Client: The target is a DJ-1/PfpI family protein from Paenibacillus odorifer: MRKEVLMFLSNGYADWESGYISAELNKPESEYKVSTVALTSDNVKSMGGFTVVPDYTIDSLPAQYEMLILIGGTGWKDNSAITPVIEKCLQESVPIAAICDATTFFG

The starting nanobody, numbered sequentially like the target: QVQLVESGGGLVQAGGSLRLSCTASGYPIINLLVAWYRQAPGKERELVAAILPNGFILYADSVKGRFTISRDNTKNTVSLQMDSLKPEDTAVYYCNANVFDLRRPRVGSFWGQGTQVTVSS

Modelled complex:
Amino acid sequence: MRKEVLMFLSNGYADWESGYISAELNKPESEYKVSTVALTSDNVKSMGGFTVVPDYTIDSLPAQYEMLILIGGTGWKDNSAITPVIEKCLQESVPIAAICDATTFFG
Amino acid sequence: QVQLVESGGGLVQAGGSLRLSCTASGYPIINLLVAWYRQAPGKERELVAAILPNGFILYADSVKGRFTISRDNTKNTVSLQMDSLKPEDTAVYYCNANVFDLRRPRVGSFWGQGTQVTVSS
């Protein structure tokens, strides 16, 4: 059973961060699979113009997952609704990483 | 590699104040989710406060209204101002940040060495 990694995406998310991570972790030989999470079931548009249908919403997360990855982007500042998920991860020692390259956003 | 260094712990009487600092090297603190945890002898480590890259702040219920987390990006430092200290706040305080290493796709978890806070009655 592959270990599930949740990748949080919001409108304007950075394709190069999410694309690299998901491609590496979703390789056939990997222990992991990547699923996407969004605030709602609405489609999410990337900075590069791709449209993603999220696998989960913050209200429909699986019972267990290996880690939560927060992908940066132009819409990141307005994502306060994920706060309860972040708090639960911090309290339960589920690894969280925030991915943000400041040089990428200051163009 | 990211390194985190805590400072500011010490002995203080109940009702007093202390200010803890967590200084990062090797990564911009503005891009980190930084969390303070504490662990008292014989107890499990518990979350105290966290600050997200977007500036959003979380506090444990036990410290709300008494503790304030803040970030100074020019000093690459996250601070925890602890006011109205109680004996039950006695613990070793740790700062933590996790970084996803894009070159070796994995989460690296980084912890400071811990700083002792002792609140006497």

Consultant: All the structures and outcomes here are computed predictions, judged at the binding interface, rather than measurements.

Client: N31→F in CDR1: good idea or bad idea for binding?

Consultant: Bad idea; predicted binding drops sharply. The binder's N31 only grazes target A98 and A102, and with phenylalanine the nanobody has no reliable placement. A large ring may not fit at this edge, though no new contacts are available to confirm that.

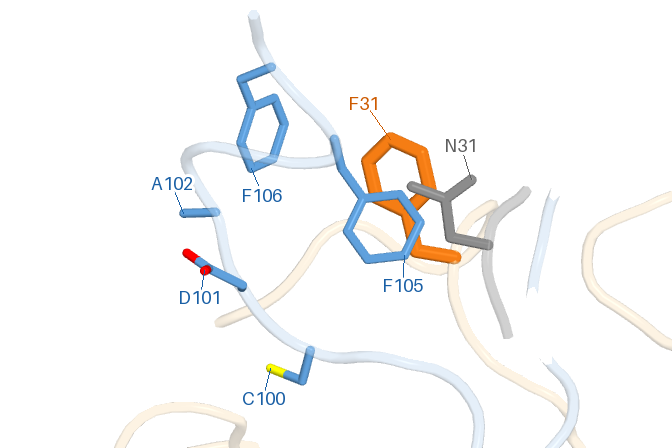
N31→F near target C100, D101, A102, F105 and F106, with the old side chain gray, the new one orange and target residues blue. Here and below, any dashes link polar atoms that lie close in one sampled model; the text follows the consensus of the predictions, so the two can differ.

Client: Is the Y59→F variant an upgrade or a downgrade?

Consultant: Neither; a sideways move in the predictions. Both rings at this CDR2 position just brush target E87, so the hydroxyl seems to contribute little. Y59 stays.

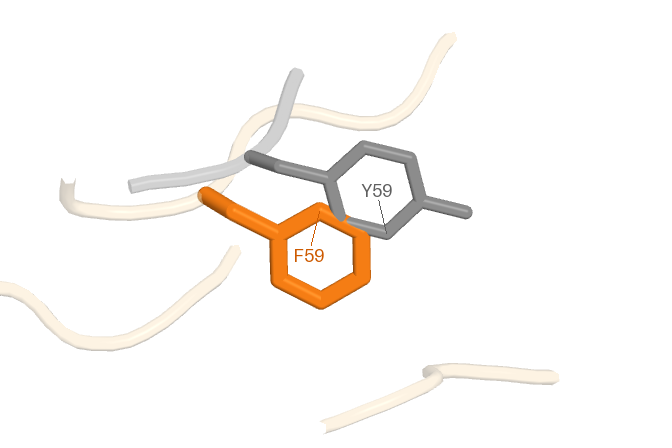
Y59→F, with no target residue close enough to be drawn.

Client: Evaluate the effect of L58→F on affinity.

Consultant: Predicted affinity decreases. L58, in CDR2, rests against T83, I86 and E87 on a target helix, while the phenylalanine variant gives no dependable pose. The rigid ring may need more room than the helix leaves.

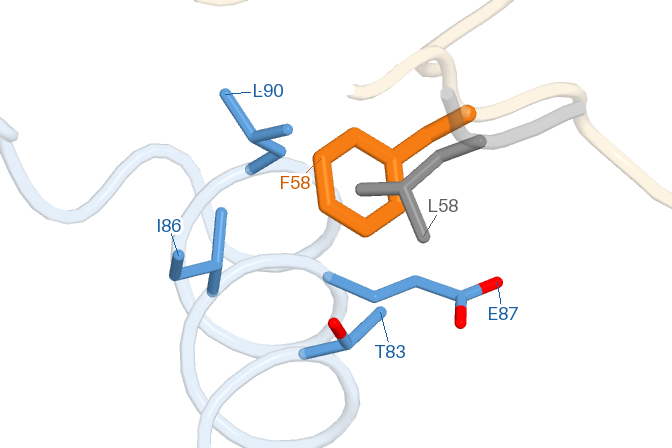
L58→F beside target T83, I86, E87 and L90.

Client: And L58→V, good idea or bad?

Consultant: Good idea; modelled affinity rises greatly. Valine keeps the contacts with target T83, I86 and E87. In the framework, the binder's R45 gains hydrogen bonds to target Q91 and S93, and L47 moves from target Q91 to E87. Binder F100 loses target I69, and L102 loses a backbone hydrogen bond to target Y20. The shorter side chain plausibly lets the framework settle better against the helix. This becomes the current lead.

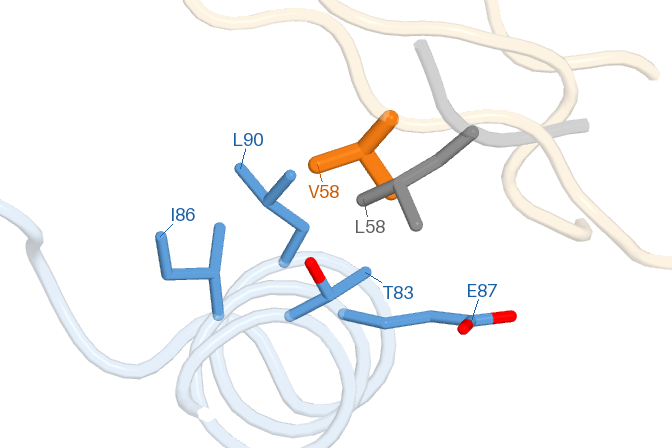
L58→V beside target T83, I86, E87 and L90.

Client: With V58 in place, is F56→L an upgrade or a downgrade?

Consultant: Neither; predicted binding is about level. The CDR2 ring lies against target W76, S80 and I86. Leucine touches those and T83 only lightly, but the binder's L52 picks up target I86, which may compensate. The current lead keeps F56.

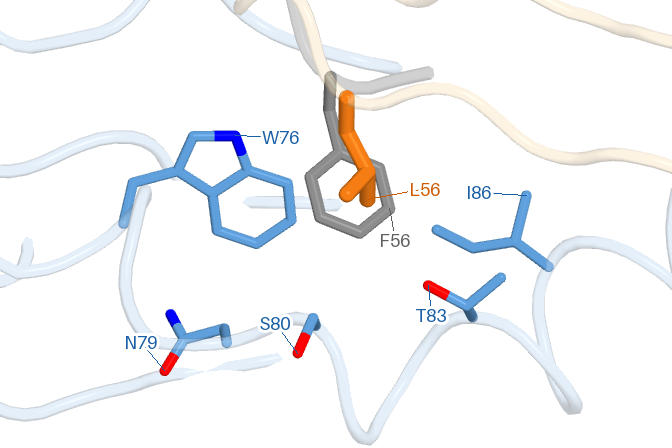
F56→L among target W76, N79, S80, T83 and I86.

Client: What does V107→L in CDR3 do to affinity?

Consultant: Affinity is expected to fall. Either side chain meets target P95 and A97, so the extra carbon finds no new partner. Meanwhile, binder R45 loses its hydrogen bond to target S93, and binder P105 leaves target L25. The longer residue may nudge the loop out of place.

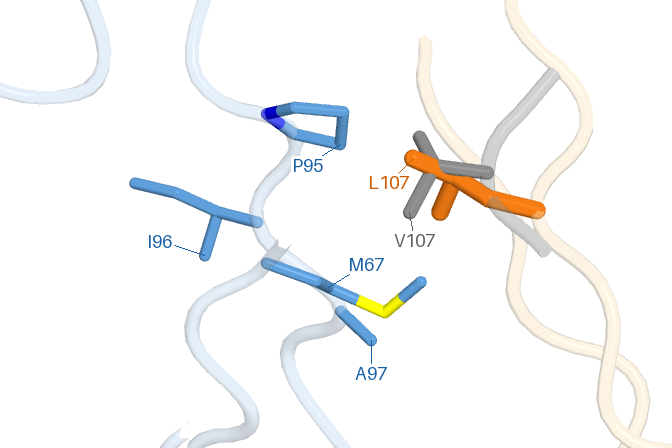
V107→L near target M67, P95, I96 and A97.

Client: Is P53→I a good idea?

Consultant: A bad one, with a steep predicted drop. Isoleucine in this CDR2 position contacts target A98 and C100 just as proline does, and binder V107 even gains target M67. The contacts don't explain the loss; proline's backbone restraint may help shape the loop.

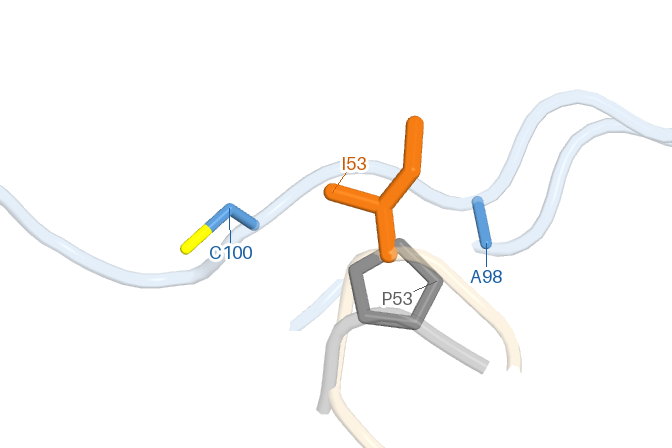
P53→I next to target A98 and C100.

Client: Upgrade or downgrade for F100→M?

Consultant: A major downgrade, as modelled. The binder's F100, in CDR3, sits on a hydrophobic patch of target I21, A97 and I99. Methionine trades I99 for M67 and I69. In the framework, R45 loses both hydrogen bonds, and L47 slips from target E87 back to Q91. A flexible chain probably anchors the loop less firmly than a flat ring.

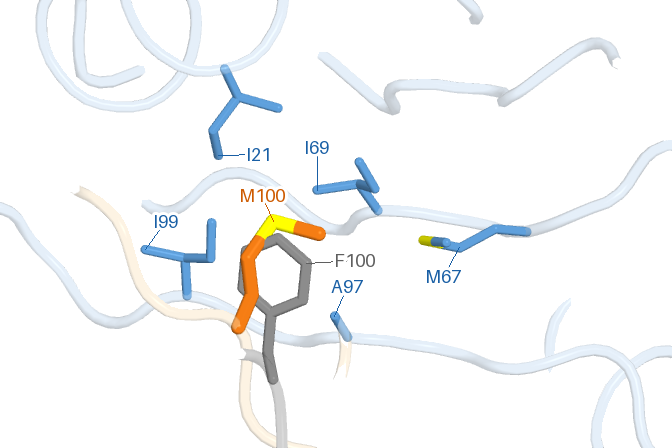
F100→M among target I21, M67, I69, A97 and I99.

Client: Evaluate F56→S.

Consultant: Computed affinity decreases greatly. Serine holds no lasting contact where phenylalanine covers target W76, S80 and I86, and the nanobody shifts. R45 loses its hydrogen bonds, and gains such as binder N98 bonding to the backbone of target I96 don't make up the difference. Since leucine is tolerated, the site seems to need nonpolar bulk.

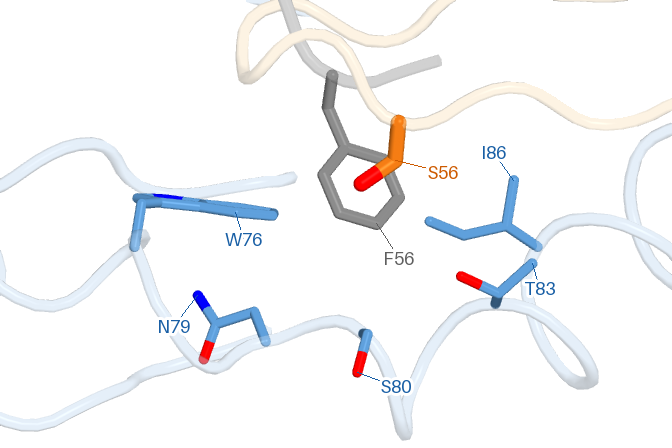
F56→S among target W76, N79, S80, T83 and I86.

Client: What about F56→Y: good idea or bad?

Consultant: Bad idea; predicted binding falls a long way. Tyrosine leaves target W76, S80 and I86 to lie on T83 and hydrogen-bond to E87. The pose moves, costing framework contacts from Y37, R45 and L47 to target L90, Q91 and E87, respectively. The hydroxyl seems poorly accommodated in the original site, and its new bond doesn't repay the rearrangement.

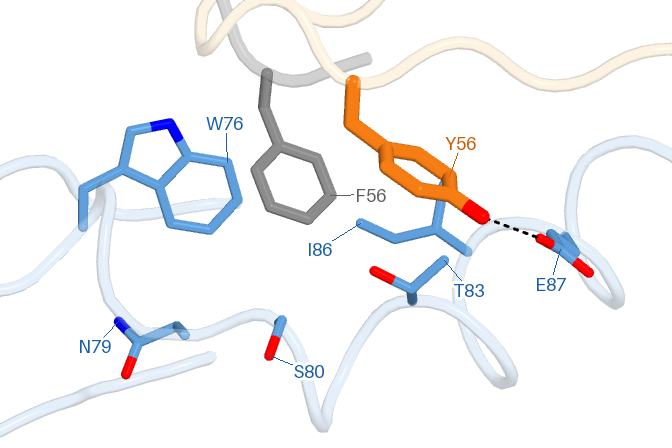
F56→Y near target W76, N79, S80, T83, I86 and E87.

Client: Is S109→D an upgrade or a downgrade?

Consultant: A predicted downgrade. Neither residue at this CDR3 position has a stable contact with the target, but nearby binder V107 loses target P95. The added charge may disturb the loop indirectly, though the contacts say little about why.

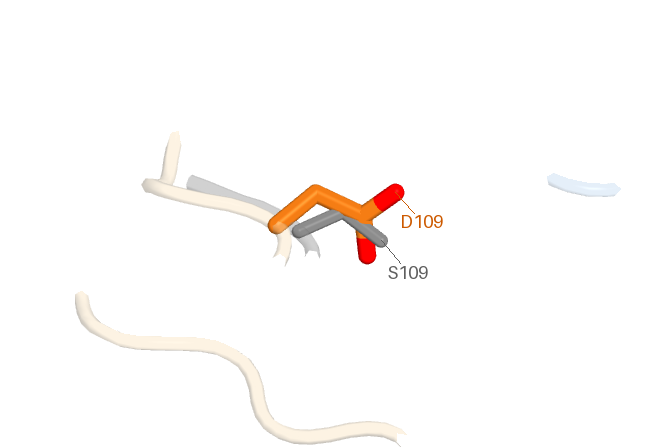
S109→D, with no target residue close enough to be drawn.

Client: How does L102→M affect affinity?

Consultant: Predicted affinity increases. The binder's L102, in CDR3, leans on target Y20 and I21. Methionine keeps both and also reaches target E17 and F105, so its longer, unbranched chain appears to cover more of this surface. The current lead now carries L58→V + L102→M.

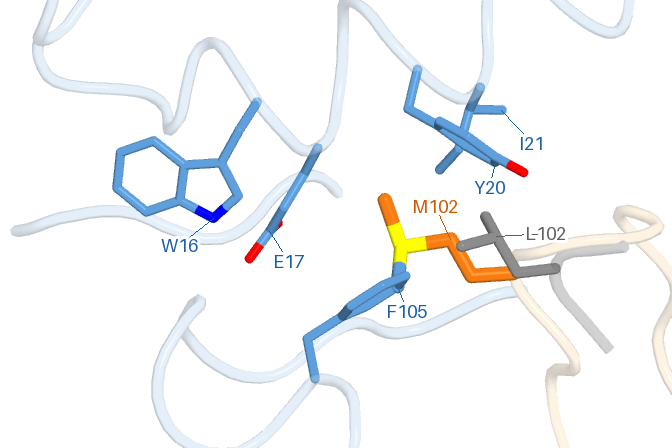
L102→M beside target W16, E17, Y20, I21 and F105.

Client: In this step F56→Y returns, now alongside M102. Good idea or bad?

Consultant: Bad again, with a large modelled loss. Phenylalanine here contacts target W76, S80, T83 and I86, and tyrosine retains only T83. The binder shifts, pulling V58 off target T83 and I86 despite a few new CDR3 contacts. The same result in two backgrounds strengthens the case against the hydroxyl.

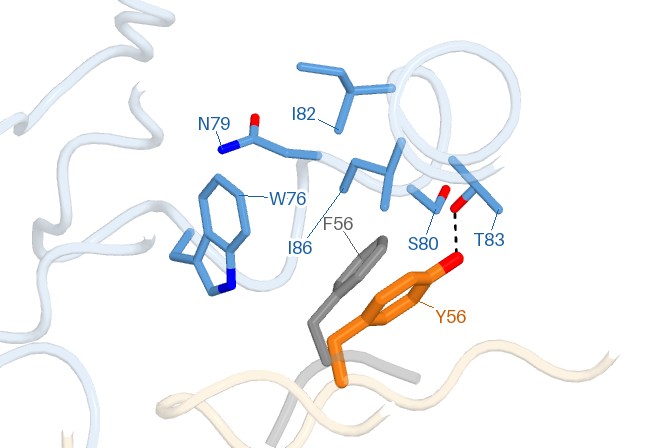
F56→Y near target W76, N79, S80, I82, T83 and I86.

Client: Is L33→Y in CDR1 an upgrade or a downgrade?

Consultant: A severe downgrade in the predictions. The binder's L33 makes a hydrophobic contact with target I96, and with tyrosine no trustworthy pose emerges. The larger, more polar side chain probably cannot fit there.

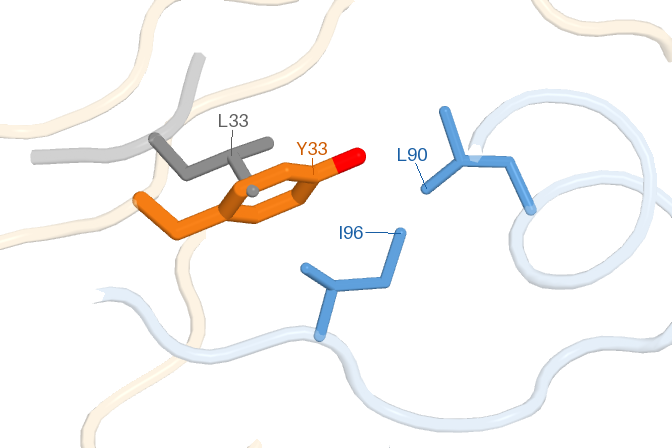
L33→Y beside target L90 and I96.

Client: Evaluate the effect of F100→Y.

Consultant: Expected affinity decreases sharply. Tyrosine keeps target I21, A97 and I99 and adds M67, while binder V107 loses target A97. That small change hardly accounts for the size of the drop. A likely cost is placing a hydroxyl among nonpolar residues with no hydrogen-bond partner.

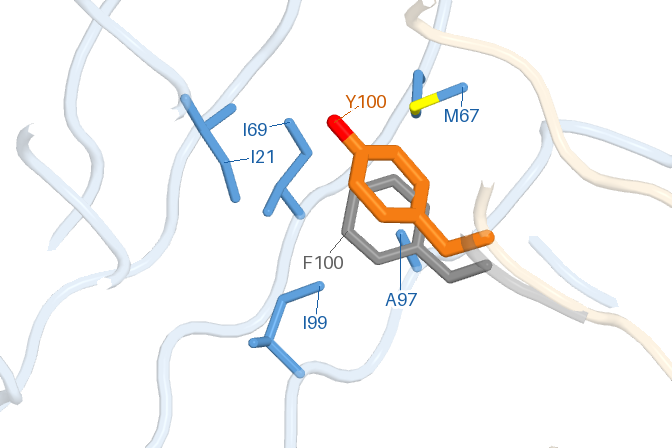
F100→Y among target I21, M67, I69, A97 and I99.

Client: P53→V: good idea or bad?

Consultant: Bad idea; predicted binding drops heavily. Valine keeps target A98 and adds C100, but binder L47 and V58 lose target E87 and T83, respectively, and V107 trades target A97 for M67. Together with the isoleucine result, this suggests that proline's shape matters more than hydrophobic contact alone.

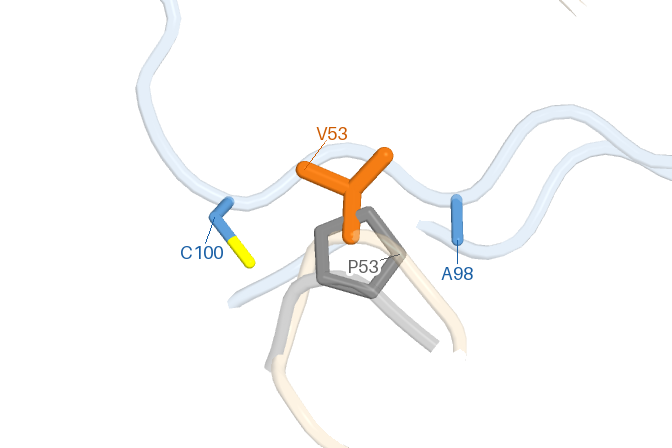
P53→V next to target A98 and C100.

Client: Does L52→M count as an upgrade or a downgrade?

Consultant: A large computed downgrade. L52, in CDR2, sits against target A98, and the methionine variant cannot be placed with confidence. Leucine's compact branch may be needed here, although without a pose that remains a guess. The substitution that helps at binder position 102 does not transfer.

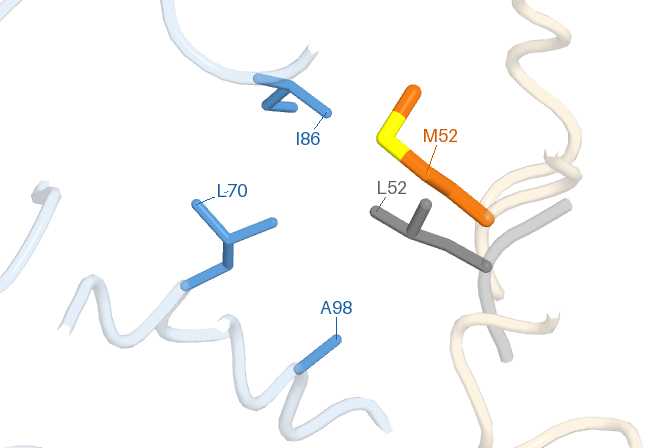
L52→M near target L70, I86 and A98.

Client: What is the effect of N98→Q on affinity?

Consultant: Modelled affinity increases. In the current lead, the binder's N98 in CDR3 has no consistent contact, whereas glutamine hydrogen-bonds to the backbone of target I96. Asparagine makes that bond in the starting design and some variants, so the extra methylene probably supplies the reach needed in this pose. The substitution is kept.

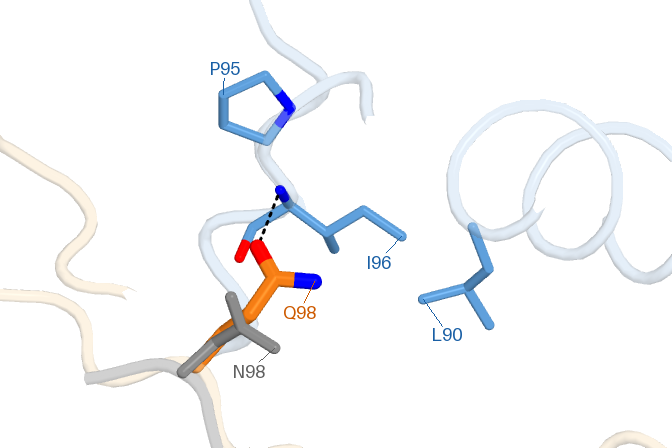
N98→Q near target L90, P95 and I96.

Client: Which design comes out best overall?

Consultant: The one with L58→V + L102→M + N98→Q, which has a confidently modelled interface and is predicted to bind far better than the start: QVQLVESGGGLVQAGGSLRLSCTASGYPIINLLVAWYRQAPGKERELVAAILPNGFIVYADSVKGRFTISRDNTKNTVSLQMDSLKPEDTAVYYCNAQVFDMRRPRVGSFWGQGTQVTVSS

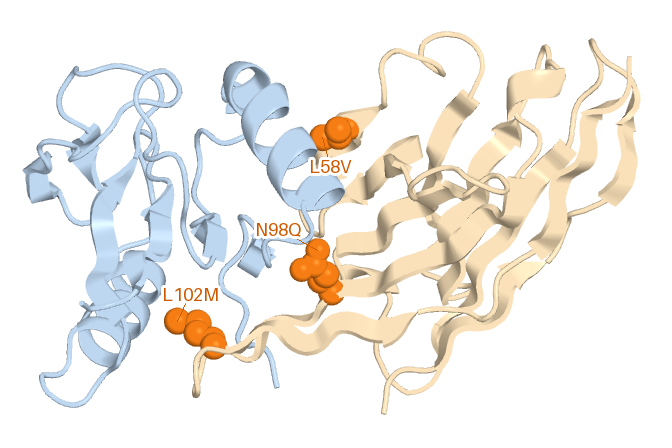
The whole final complex, with the target pale blue, the binder pale orange and side chains that differ from the start as orange spheres.

Client: So what does this target want from a binder?

Consultant: The predictions favor a closely fitted, mostly hydrophobic surface. In CDR2, they favor a small valine at 58 against target T83, I86 and E87, and nonpolar bulk at 56 against target W76, S80 and I86, where phenylalanine and leucine fare similarly. Binder L52 and P53 are best kept over target A98, as is CDR1's L33 over target L90 and I96.

In CDR3, they favor glutamine at 98 to reach the backbone of target I96, phenylalanine at 100 on target I21, A97 and I99, methionine at 102 along target E17, Y20 and I21, and valine at 107 on target P95 and A97. Framework residues Y37, R45 and L47 hold the target helix around E87, L90 and Q91, while binder R103 and P105 add contacts around target Y20 and E24, though none of these five is varied. Binder D61 sits near the like-charged target E87, a possible repulsion that is also untested.

The predictions argue against aromatic rings at binder positions 31, 33 and 58, tyrosine at 56 or 100, serine at 56, methionine at 52 or 100, leucine at 107, aspartate at 109, and branched replacements for P53. They favor small adjustments of length and shape that leave the rest of the interface seated.